The target, a beta-hydroxyacyl-ACP dehydratase from Betaproteobacteria: MTRISFTFEADHPAFAGHFPGRPIVPGVQLLDRVEKIAEFECGPCELKVAKFLSPAGPGELLDLEYSVEDGLLSFEIRCGDRRIATGRFSSRTS

The starting antibody Fv: VH: QVQLVQSGAELKKPGSSVKVSCKASGYTSTDYNINWVKQAPGQGLEWIGRIVFRNGATHYNQDFKDKATLTVDKSTNTAYMELSSLRSEDTAVYYCARATVQKFSDWGQGTLVTVSS VL: DIQMTQSPSTLSASVGDRVTITCKASENIETLVSWYQQKPGKAPKLLIYGASKLETGVPSRFSGSGSGTDFTLTISSLQPDDFATYYCGQLWSKDFTFGQGTKVEVK

Structure prediction before any mutation:
Amino acid sequence: MTRISFTFEADHPAFAGHFPGRPIVPGVQLLDRVEKIAEFECGPCELKVAKFLSPAGPGELLDLEYSVEDGLLSFEIRCGDRRIATGRFSSRTS
Amino acid sequence: QVQLVQSGAELKKPGSSVKVSCKASGYTSTDYNINWVKQAPGQGLEWIGRIVFRNGATHYNQDFKDKATLTVDKSTNTAYMELSSLRSEDTAVYYCARATVQKFSDWGQGTLVTVSS
Amino acid sequence: DIQMTQSPSTLSASVGDRVTITCKASENIETLVSWYQQKPGKAPKLLIYGASKLETGVPSRFSGSGSGTDFTLTISSLQPDDFATYYCGQLWSKDFTFGQGTKVEVK
Repeated sequence: MTRISFTFEADHPAFAGHFPGRPIVPGVQLLDRVEKIAEFECGPCELKVAKFLSPAGPGELLDLEYSVEDGLLSFEIRCGDRRIATGRFSSRTS
Repeated sequence: QVQLVQSGAELKKPGSSVKVSCKASGYTSTDYNINWVKQAPGQGLEWIGRIVFRNGATHYNQDFKDKATLTVDKSTNTAYMELSSLRSEDTAVYYCARATVQKFSDWGQGTLVTVSS
Repeated sequence: DIQMTQSPSTLSASVGDRVTITCKASENIETLVSWYQQKPGKAPKLLIYGASKLETGVPSRFSGSGSGTDFTLTISSLQPDDFATYYCGQLWSKDFTFGQGTKVEVK
């Protein structure tokens, strides 16, 4: 189990147009971060499942936990006790 | 204890090839990757590429795409790097290393490859 | 490719000096920078990862800082064991790159 922390600052480009008056980290930005890690760990990979459980806002400290087993990366993103997202990536066979 | 042990020094002629081995021990699974790094005499570190041990998936530095070929043998827990069409500028110490997304934490001892005419 | 530019290339220092080495990335890499020490004939040794996190077993006189594009390795009080070459490396992109190195020599 590996843990990585990150934050989207309030001036992050991802918040432009998403959503005026209530900035929320787009789910695709969260998945993009995890996909880079999955590609590093497993090589070419594909998203198998993603669940977005609650929104993440600007400046919130996000903790990503993941593990890799049999070419499958399983992950969860939290903000403190609040679950933000979960999912899995699997390696493609070449 | 995690260890990466590389094969011994090689003296080669221009135009030949060489295959450097990197044997991993102390790992409990095949869910890791092995990276290769070149260091020419008196020079800095240059990343060559990496291979995912489980499935053999590779990613190369474009500068080494036609020079290096990375393979793995899961039965012996050994990664290999083959350098082809050797030239004098291929003279270097070559390292294998295990990396996570945050760091290169485990390094082999290095293999000197000398190419001389 | 993300270029990592170290300065200085060579640094002359005495035991006890505060040593500062900088590394500049050609684009924003957040904090995905690591620092390595290398002595002649030896493999590189990890000192700092995530820009500022000290690797286990590394003396506390080593520290790292920075985010975005500008990063610094500091040795608060240089010891005889610290005369070596230092490299930064970025792990942000799929194509890893290293700085060209900074040699710390006895003055």

The site combined a helical stretch of the target, from Arg33 to Cys42, with neighbouring strands and a loop carrying Asp70 and Gly71. At the start, the antibody's heavy chain (HC) and light chain (LC) both touched target Phe40, while LC Glu30 and LC Lys94 formed salt bridges with target Arg33 and Glu39.

Numbering runs sequentially along each chain, and residues without an HC or LC label are the target's. All structures and binding effects described here were computed, not measured.

## Candidate 1: HC 31 and LC 30

With glutamate in place of HC Asp31 and aspartate in place of LC Glu30, predicted affinity was about the same. HC Glu31, in CDR-H1, still lay against Val68 and Glu69 and hydrogen-bonded to the backbone of Asp70 and Gly71. LC Asp30, in CDR-L1, kept the Arg33 salt bridge and also touched Phe6. Both sites seemed to tolerate a carboxylate of either length. The starting design remained the baseline.

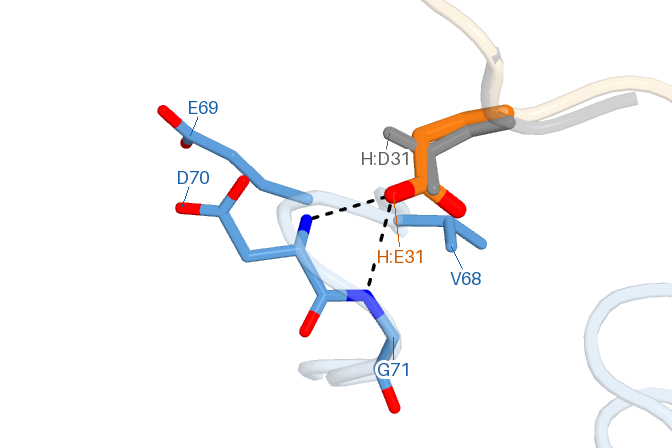
Glutamate (orange) in place of HC Asp31 (gray), with target Val68, Glu69, Asp70 and Gly71 in blue. Only one of the repeated predictions is pictured each time, with dashes for its possible hydrogen bonds; the text follows the consensus of the predictions, so the two can differ.

## Candidate 2: HC 31 and HC 100

Tyrosine in place of HC Asp31, together with glutamate in place of HC Thr100, left predicted affinity far lower. No reliable binding arrangement emerged, so there were no new contacts to inspect. Losing the aspartate's hydrogen bonds could have been responsible, as could adding an acid near Glu41 where the CDR-H3 threonine had only grazed Phe40. Neither change was kept.

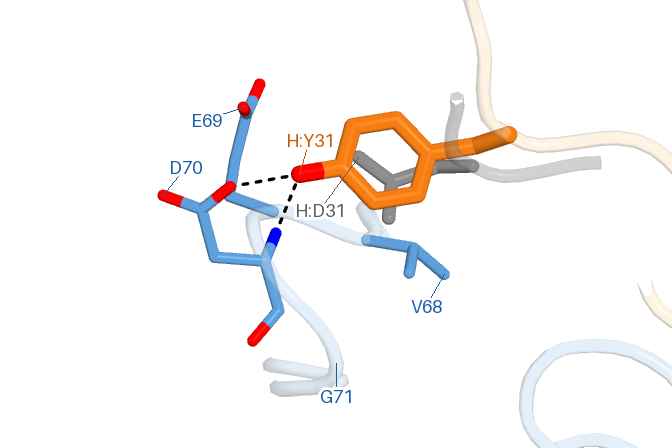
Tyrosine in place of HC Asp31, shown with Val68, Glu69, Asp70 and Gly71.

## Candidate 3: HC 33

Predicted affinity was far lower with lysine in place of HC Asn33. This CDR-H1 asparagine had rested against Phe40 and hydrogen-bonded to its backbone, whereas the lysine design could not be placed on the target with confidence. A long, charged side chain was probably a poor substitute for a short amide at such close quarters, and the baseline stood.

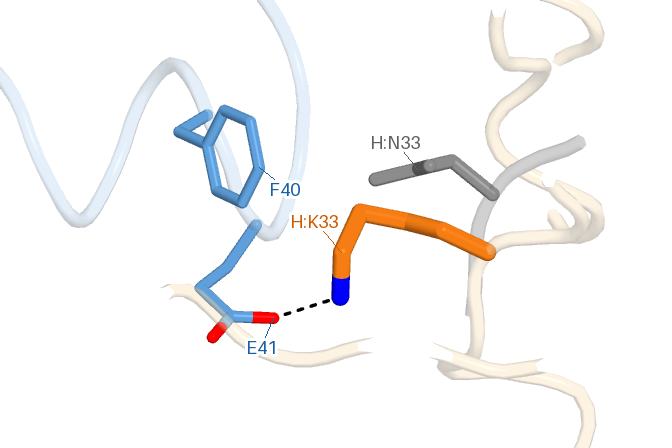
Lysine in place of HC Asn33, shown with Phe40 and Glu41.

## Candidate 4: HC 54

Asparagine in place of HC Arg54 made little difference to predicted affinity. The CDR-H2 arginine had formed a salt bridge with Asp70, while the shorter asparagine only brushed Asp70 and Gly71. The ion pair apparently added little, as often happens when water competes for both charges. Arginine stayed.

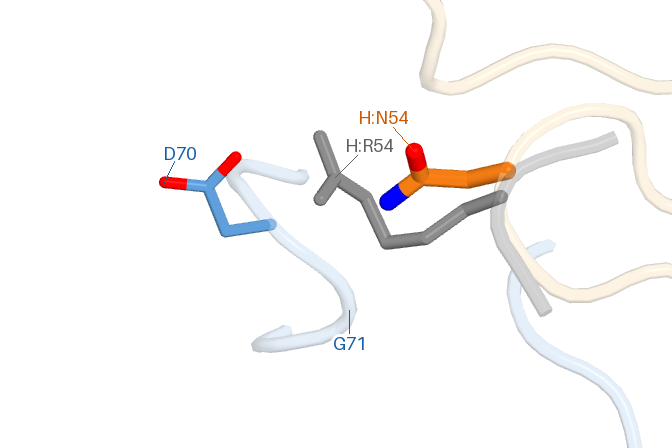
Asparagine in place of HC Arg54, shown with Asp70 and Gly71.

## Candidate 5: HC 101

Tyrosine in place of HC Val101 gave higher predicted affinity. It retained the CDR-H3 valine's contacts with Ile4, Ile37 and Phe40 and added a hydrogen bond from its own backbone to Glu41. HC Ala99 also came to rest against Phe40. The larger ring may have covered this hydrophobic patch more fully and settled the loop. This became the baseline.

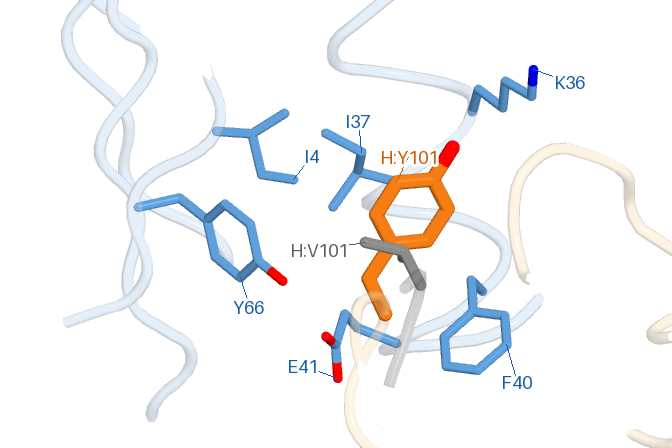
Tyrosine in place of HC Val101, shown with Ile4, Lys36, Ile37, Phe40, Glu41 and Tyr66.

## Candidate 6: HC 100 and LC 93

Combining glutamine in place of HC Thr100 with proline in place of LC Ser93 raised predicted affinity. The threonine had skimmed Phe40 and Glu41, and the glutamine only skimmed Glu41. In CDR-L3, the proline met Lys36 where serine had made no lasting contact. That contact, or a stiffer loop, could explain the gain, though neither change was tested alone. Both were carried forward.

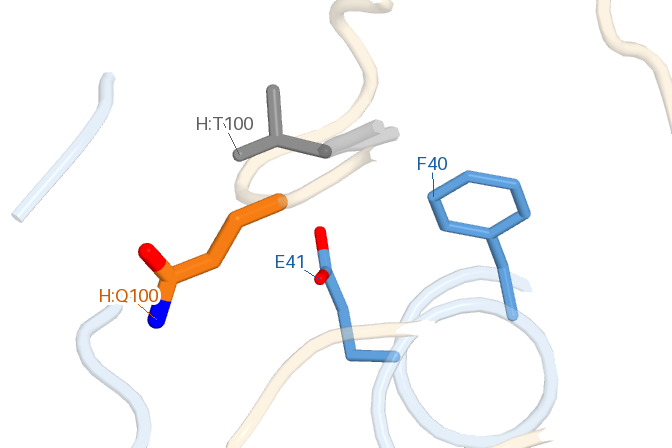
Glutamine in place of HC Thr100, shown with Phe40 and Glu41.

## Candidate 7: HC 52 and LC 32

Predicted affinity was higher with tyrosine in place of HC Val52 and phenylalanine in place of LC Leu32. The CDR-H2 valine had touched only Cys42, but tyrosine lay along Phe40 through Gly43 and hydrogen-bonded to the backbone of Glu39 and Phe40. In CDR-L1, phenylalanine reached Ile37 as well as Ile4. Elsewhere, HC Gln102 gained a hydrogen bond to Glu41, and HC Asn55 lost its bond to the Cys42 backbone. Both rings plausibly filled space that the smaller side chains had left open, and the pair joined the baseline.

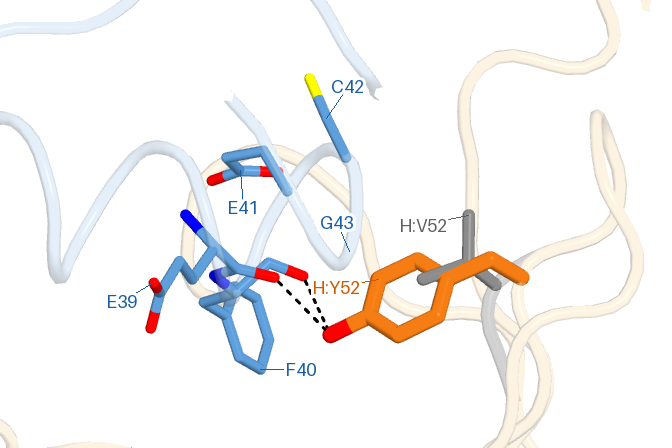
Tyrosine in place of HC Val52, shown with the stretch from Glu39 to Gly43.

## Candidate 8: HC 33 and LC 30

Leucine in place of HC Asn33, with glutamine in place of LC Glu30, sent predicted affinity far lower. Leucine touched Phe40 and Glu41 but could not hydrogen-bond to the Phe40 backbone, and HC Arg50 and HC Tyr52 lost their hold on Phe40. LC Gln30 exchanged the Arg33 salt bridge for a hydrogen bond. Given the earlier lysine result, HC 33 was the likelier cause. Both changes were dropped.

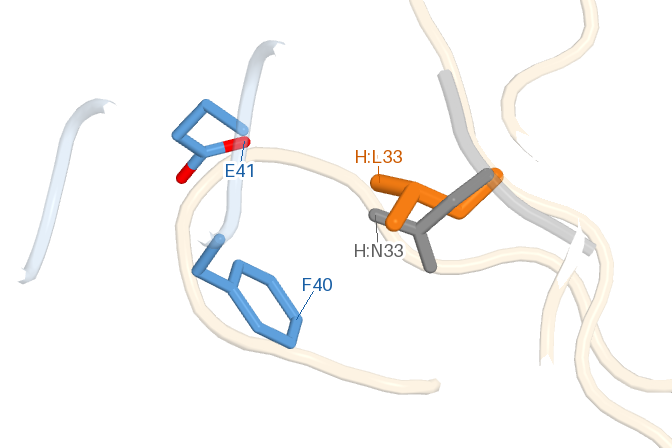
Leucine in place of HC Asn33, shown with Phe40 and Glu41.

## Candidate 9: HC 33 and LC 92

For glutamine in place of HC Asn33 and tyrosine in place of LC Trp92, predicted affinity was far lower. Glutamine preserved the amide but missed the Phe40 backbone bond, suggesting that length mattered. The CDR-L3 tryptophan had lain against Arg33 and Lys36, while tyrosine scarcely reached Lys36.

HC Tyr101 moved too. In the baseline it had by now shifted toward Met1, Thr2 and Tyr66, and here it returned to Ile4, Ile37 and Phe40. Either change could have contributed, and neither was kept.

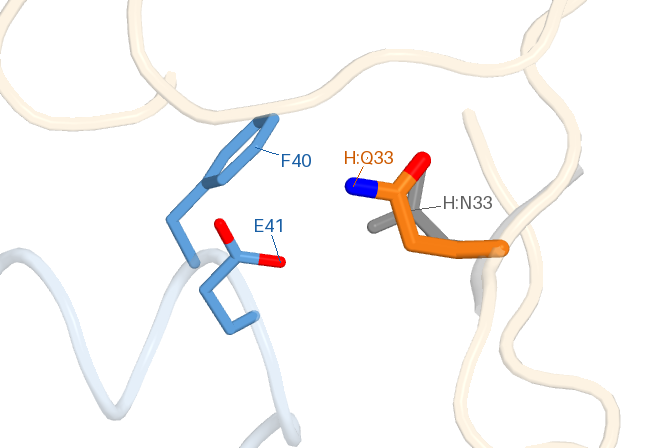
Glutamine in place of HC Asn33, shown with Phe40 and Glu41.

## Candidate 10: HC 101

Lysine in place of HC Tyr101 lowered predicted affinity sharply. Tyrosine had covered Met1, Thr2, Tyr66 and Ser67 and hydrogen-bonded to the Val68 backbone. Lysine kept only the Thr2 contact and the bond from its own backbone to Glu41. A flexible, charged chain evidently could not replace the broad ring, so tyrosine remained.

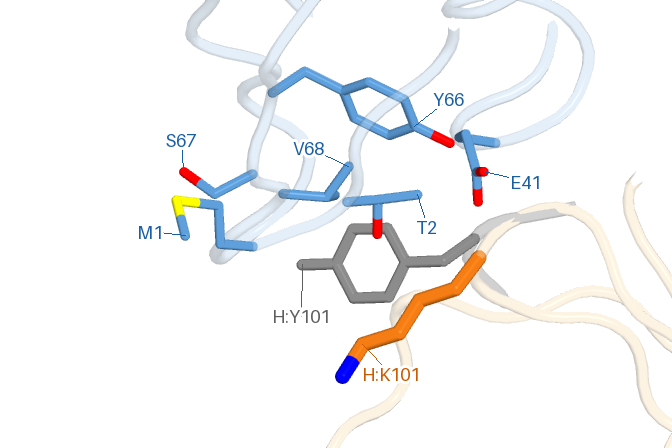
Lysine in place of HC Tyr101, shown with Met1, Thr2, Glu41, Tyr66, Ser67 and Val68.

## Candidate 11: HC 101

With phenylalanine in place of HC Tyr101, predicted affinity was lower. Lacking the hydroxyl, the ring made no bond to Val68 and sat against Ile4, Ile37 and Phe40 instead. HC Gln102 also lost its hydrogen bond to Glu41. This suggested that the hydroxyl helped hold the ring beside the strand, and the baseline was retained.

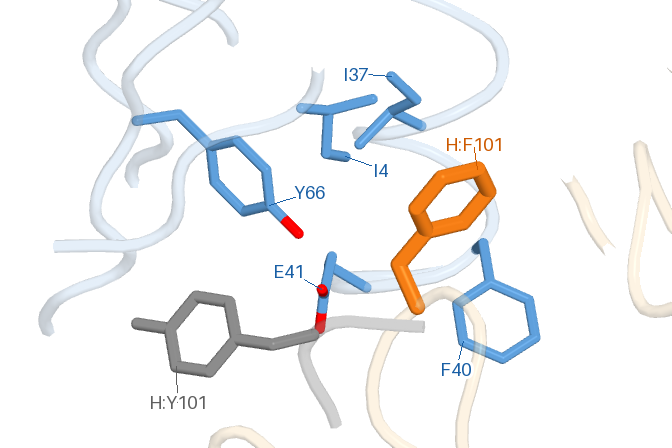
Phenylalanine in place of HC Tyr101, with the old binder laid onto the new pose beside Ile4, Ile37, Phe40, Glu41 and Tyr66.

## Candidate 12: HC 101 and LC 32

Leucine in place of both HC Tyr101 and LC Phe32 reduced predicted affinity. HC Leu101 occupied the patch of Ile4, Ile37 and Phe40 without either of the tyrosine's hydrogen bonds. LC Leu32 made no steady contact where phenylalanine had touched both isoleucines, and HC Asn33 lost its Phe40 bond. Hydrophobicity alone seemed insufficient, although the two effects could not be separated. Both aromatics stayed.

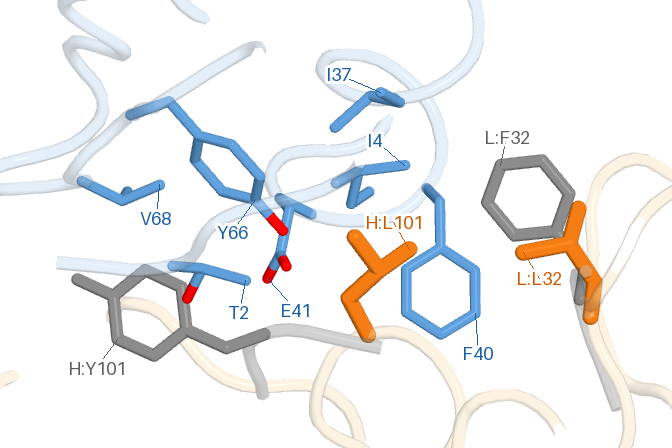
Leucine in place of HC Tyr101 and LC Phe32, shown with Thr2, Ile4, Ile37, Phe40, Glu41, Tyr66 and Val68.

## Candidate 13: HC 104 and LC 91

Predicted affinity fell with tryptophan in place of HC Phe104 and isoleucine in place of LC Leu91. Both original residues, in CDR-H3 and CDR-L3 respectively, had pressed against Phe40. Isoleucine still did, but tryptophan hardly touched it despite its size, and HC Tyr101 slid back toward Ile4 and Ile37. The new shapes may have fitted less well around Phe40, and the pair was set aside.

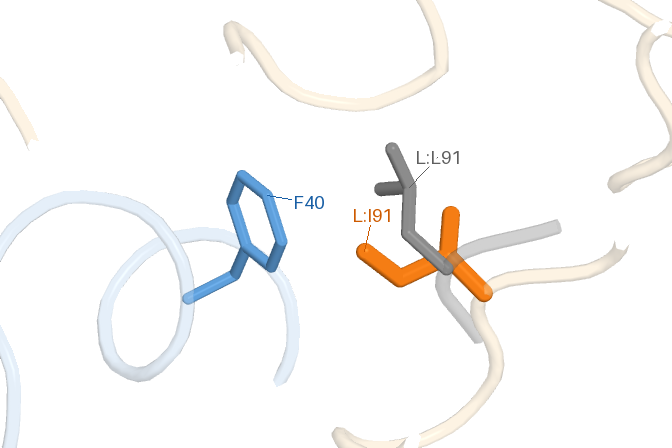
Isoleucine in place of LC Leu91, shown with Phe40.

## Candidate 14: HC 31

Leucine in place of HC Asp31 yielded far lower predicted affinity. It removed a negative charge close to Asp70, but also the hydrogen bonds to the Asp70 and Gly71 backbone, and it found no stable contact of its own. HC Tyr32 picked up Val68, while HC Asn33 lost its Phe40 bond and HC Arg54 left Asp70. The carboxylate's bonds apparently outweighed any repulsion, consistent with glutamate being tolerated earlier. Aspartate was kept.

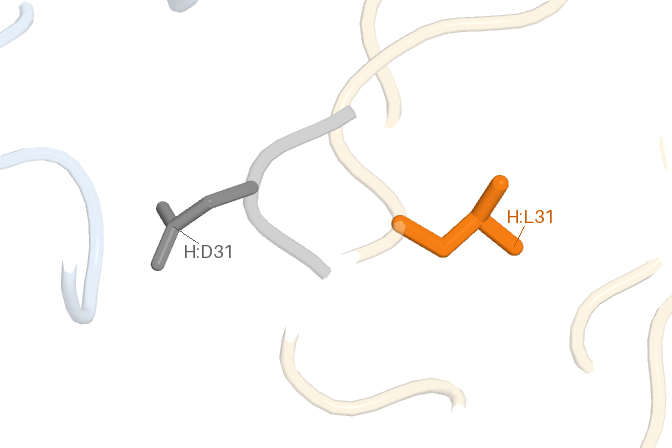
Leucine in place of HC Asp31, with the old binder laid onto the new pose and no target residue near enough to draw.

## Candidate 15: LC 30 and LC 91

Leucine in place of LC Glu30 and tryptophan in place of LC Leu91 brought higher predicted affinity. LC Leu30 gave up the salt bridge but stayed against Arg33, and LC Trp91 kept the Phe40 contact with a broader side chain. HC Tyr101 additionally touched Val68, and HC Gln102 gained a hydrogen bond to Tyr66. Closer packing may have offset the lost ion pair, but neither change could be credited alone. Both entered the baseline.

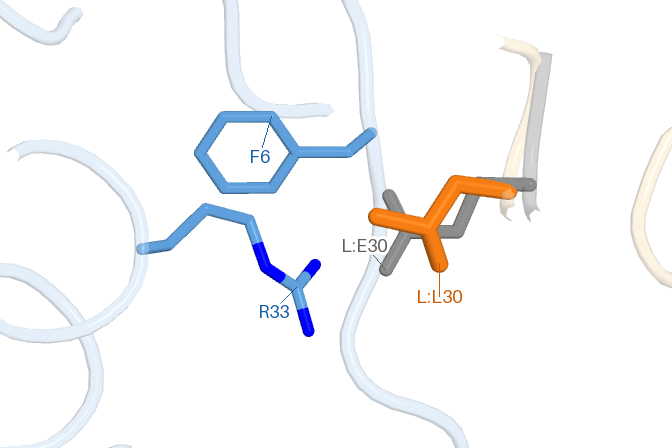
Leucine in place of LC Glu30, shown with Phe6 and Arg33.

## The resulting design

Candidate 15 was the best overall, with a confidently modelled interface and far higher predicted affinity than the start. It carried HC Tyr52, Gln100 and Tyr101, along with LC Leu30, Phe32, Trp91 and Pro93.

Its sequence: VH: QVQLVQSGAELKKPGSSVKVSCKASGYTSTDYNINWVKQAPGQGLEWIGRIYFRNGATHYNQDFKDKATLTVDKSTNTAYMELSSLRSEDTAVYYCARAQYQKFSDWGQGTLVTVSS VL: DIQMTQSPSTLSASVGDRVTITCKASENILTFVSWYQQKPGKAPKLLIYGASKLETGVPSRFSGSGSGTDFTLTISSLQPDDFATYYCGQWWPKDFTFGQGTKVEVK

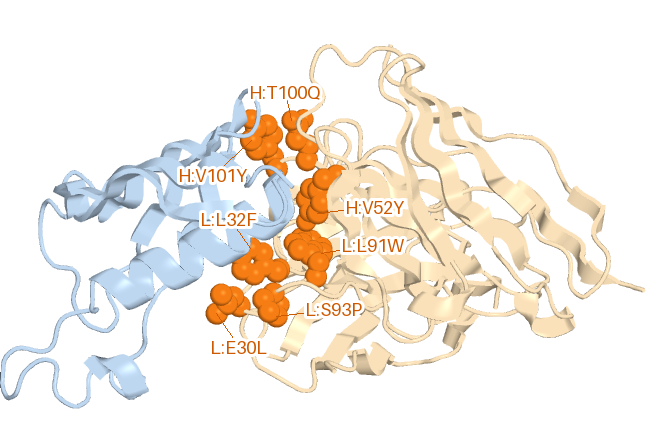
The final complex, with the target in pale blue, the binder in pale orange and the side chains that differ from the start as orange spheres.

The predictions favored an interface centred on Phe40, enclosed by HC Tyr52, HC Phe104 and LC Trp91, with the short amide of HC Asn33 bonded to its backbone. They also favored tyrosine at HC 101, offering both a ring and a hydroxyl to the strand around Val68, and a carboxylate at HC 31 for the Asp70 and Gly71 backbone. LC Phe32 over Ile4 and Ile37, and LC Pro93 against Lys36, suited the model too, though each arrived with a partner change.

The salt bridges to Asp70 and Arg33 appeared dispensable. What the predictions disfavored was replacing HC Asn33 with anything longer or nonpolar, removing the acid at HC 31, giving up the tyrosine at HC 101 and, less certainly, enlarging HC Phe104.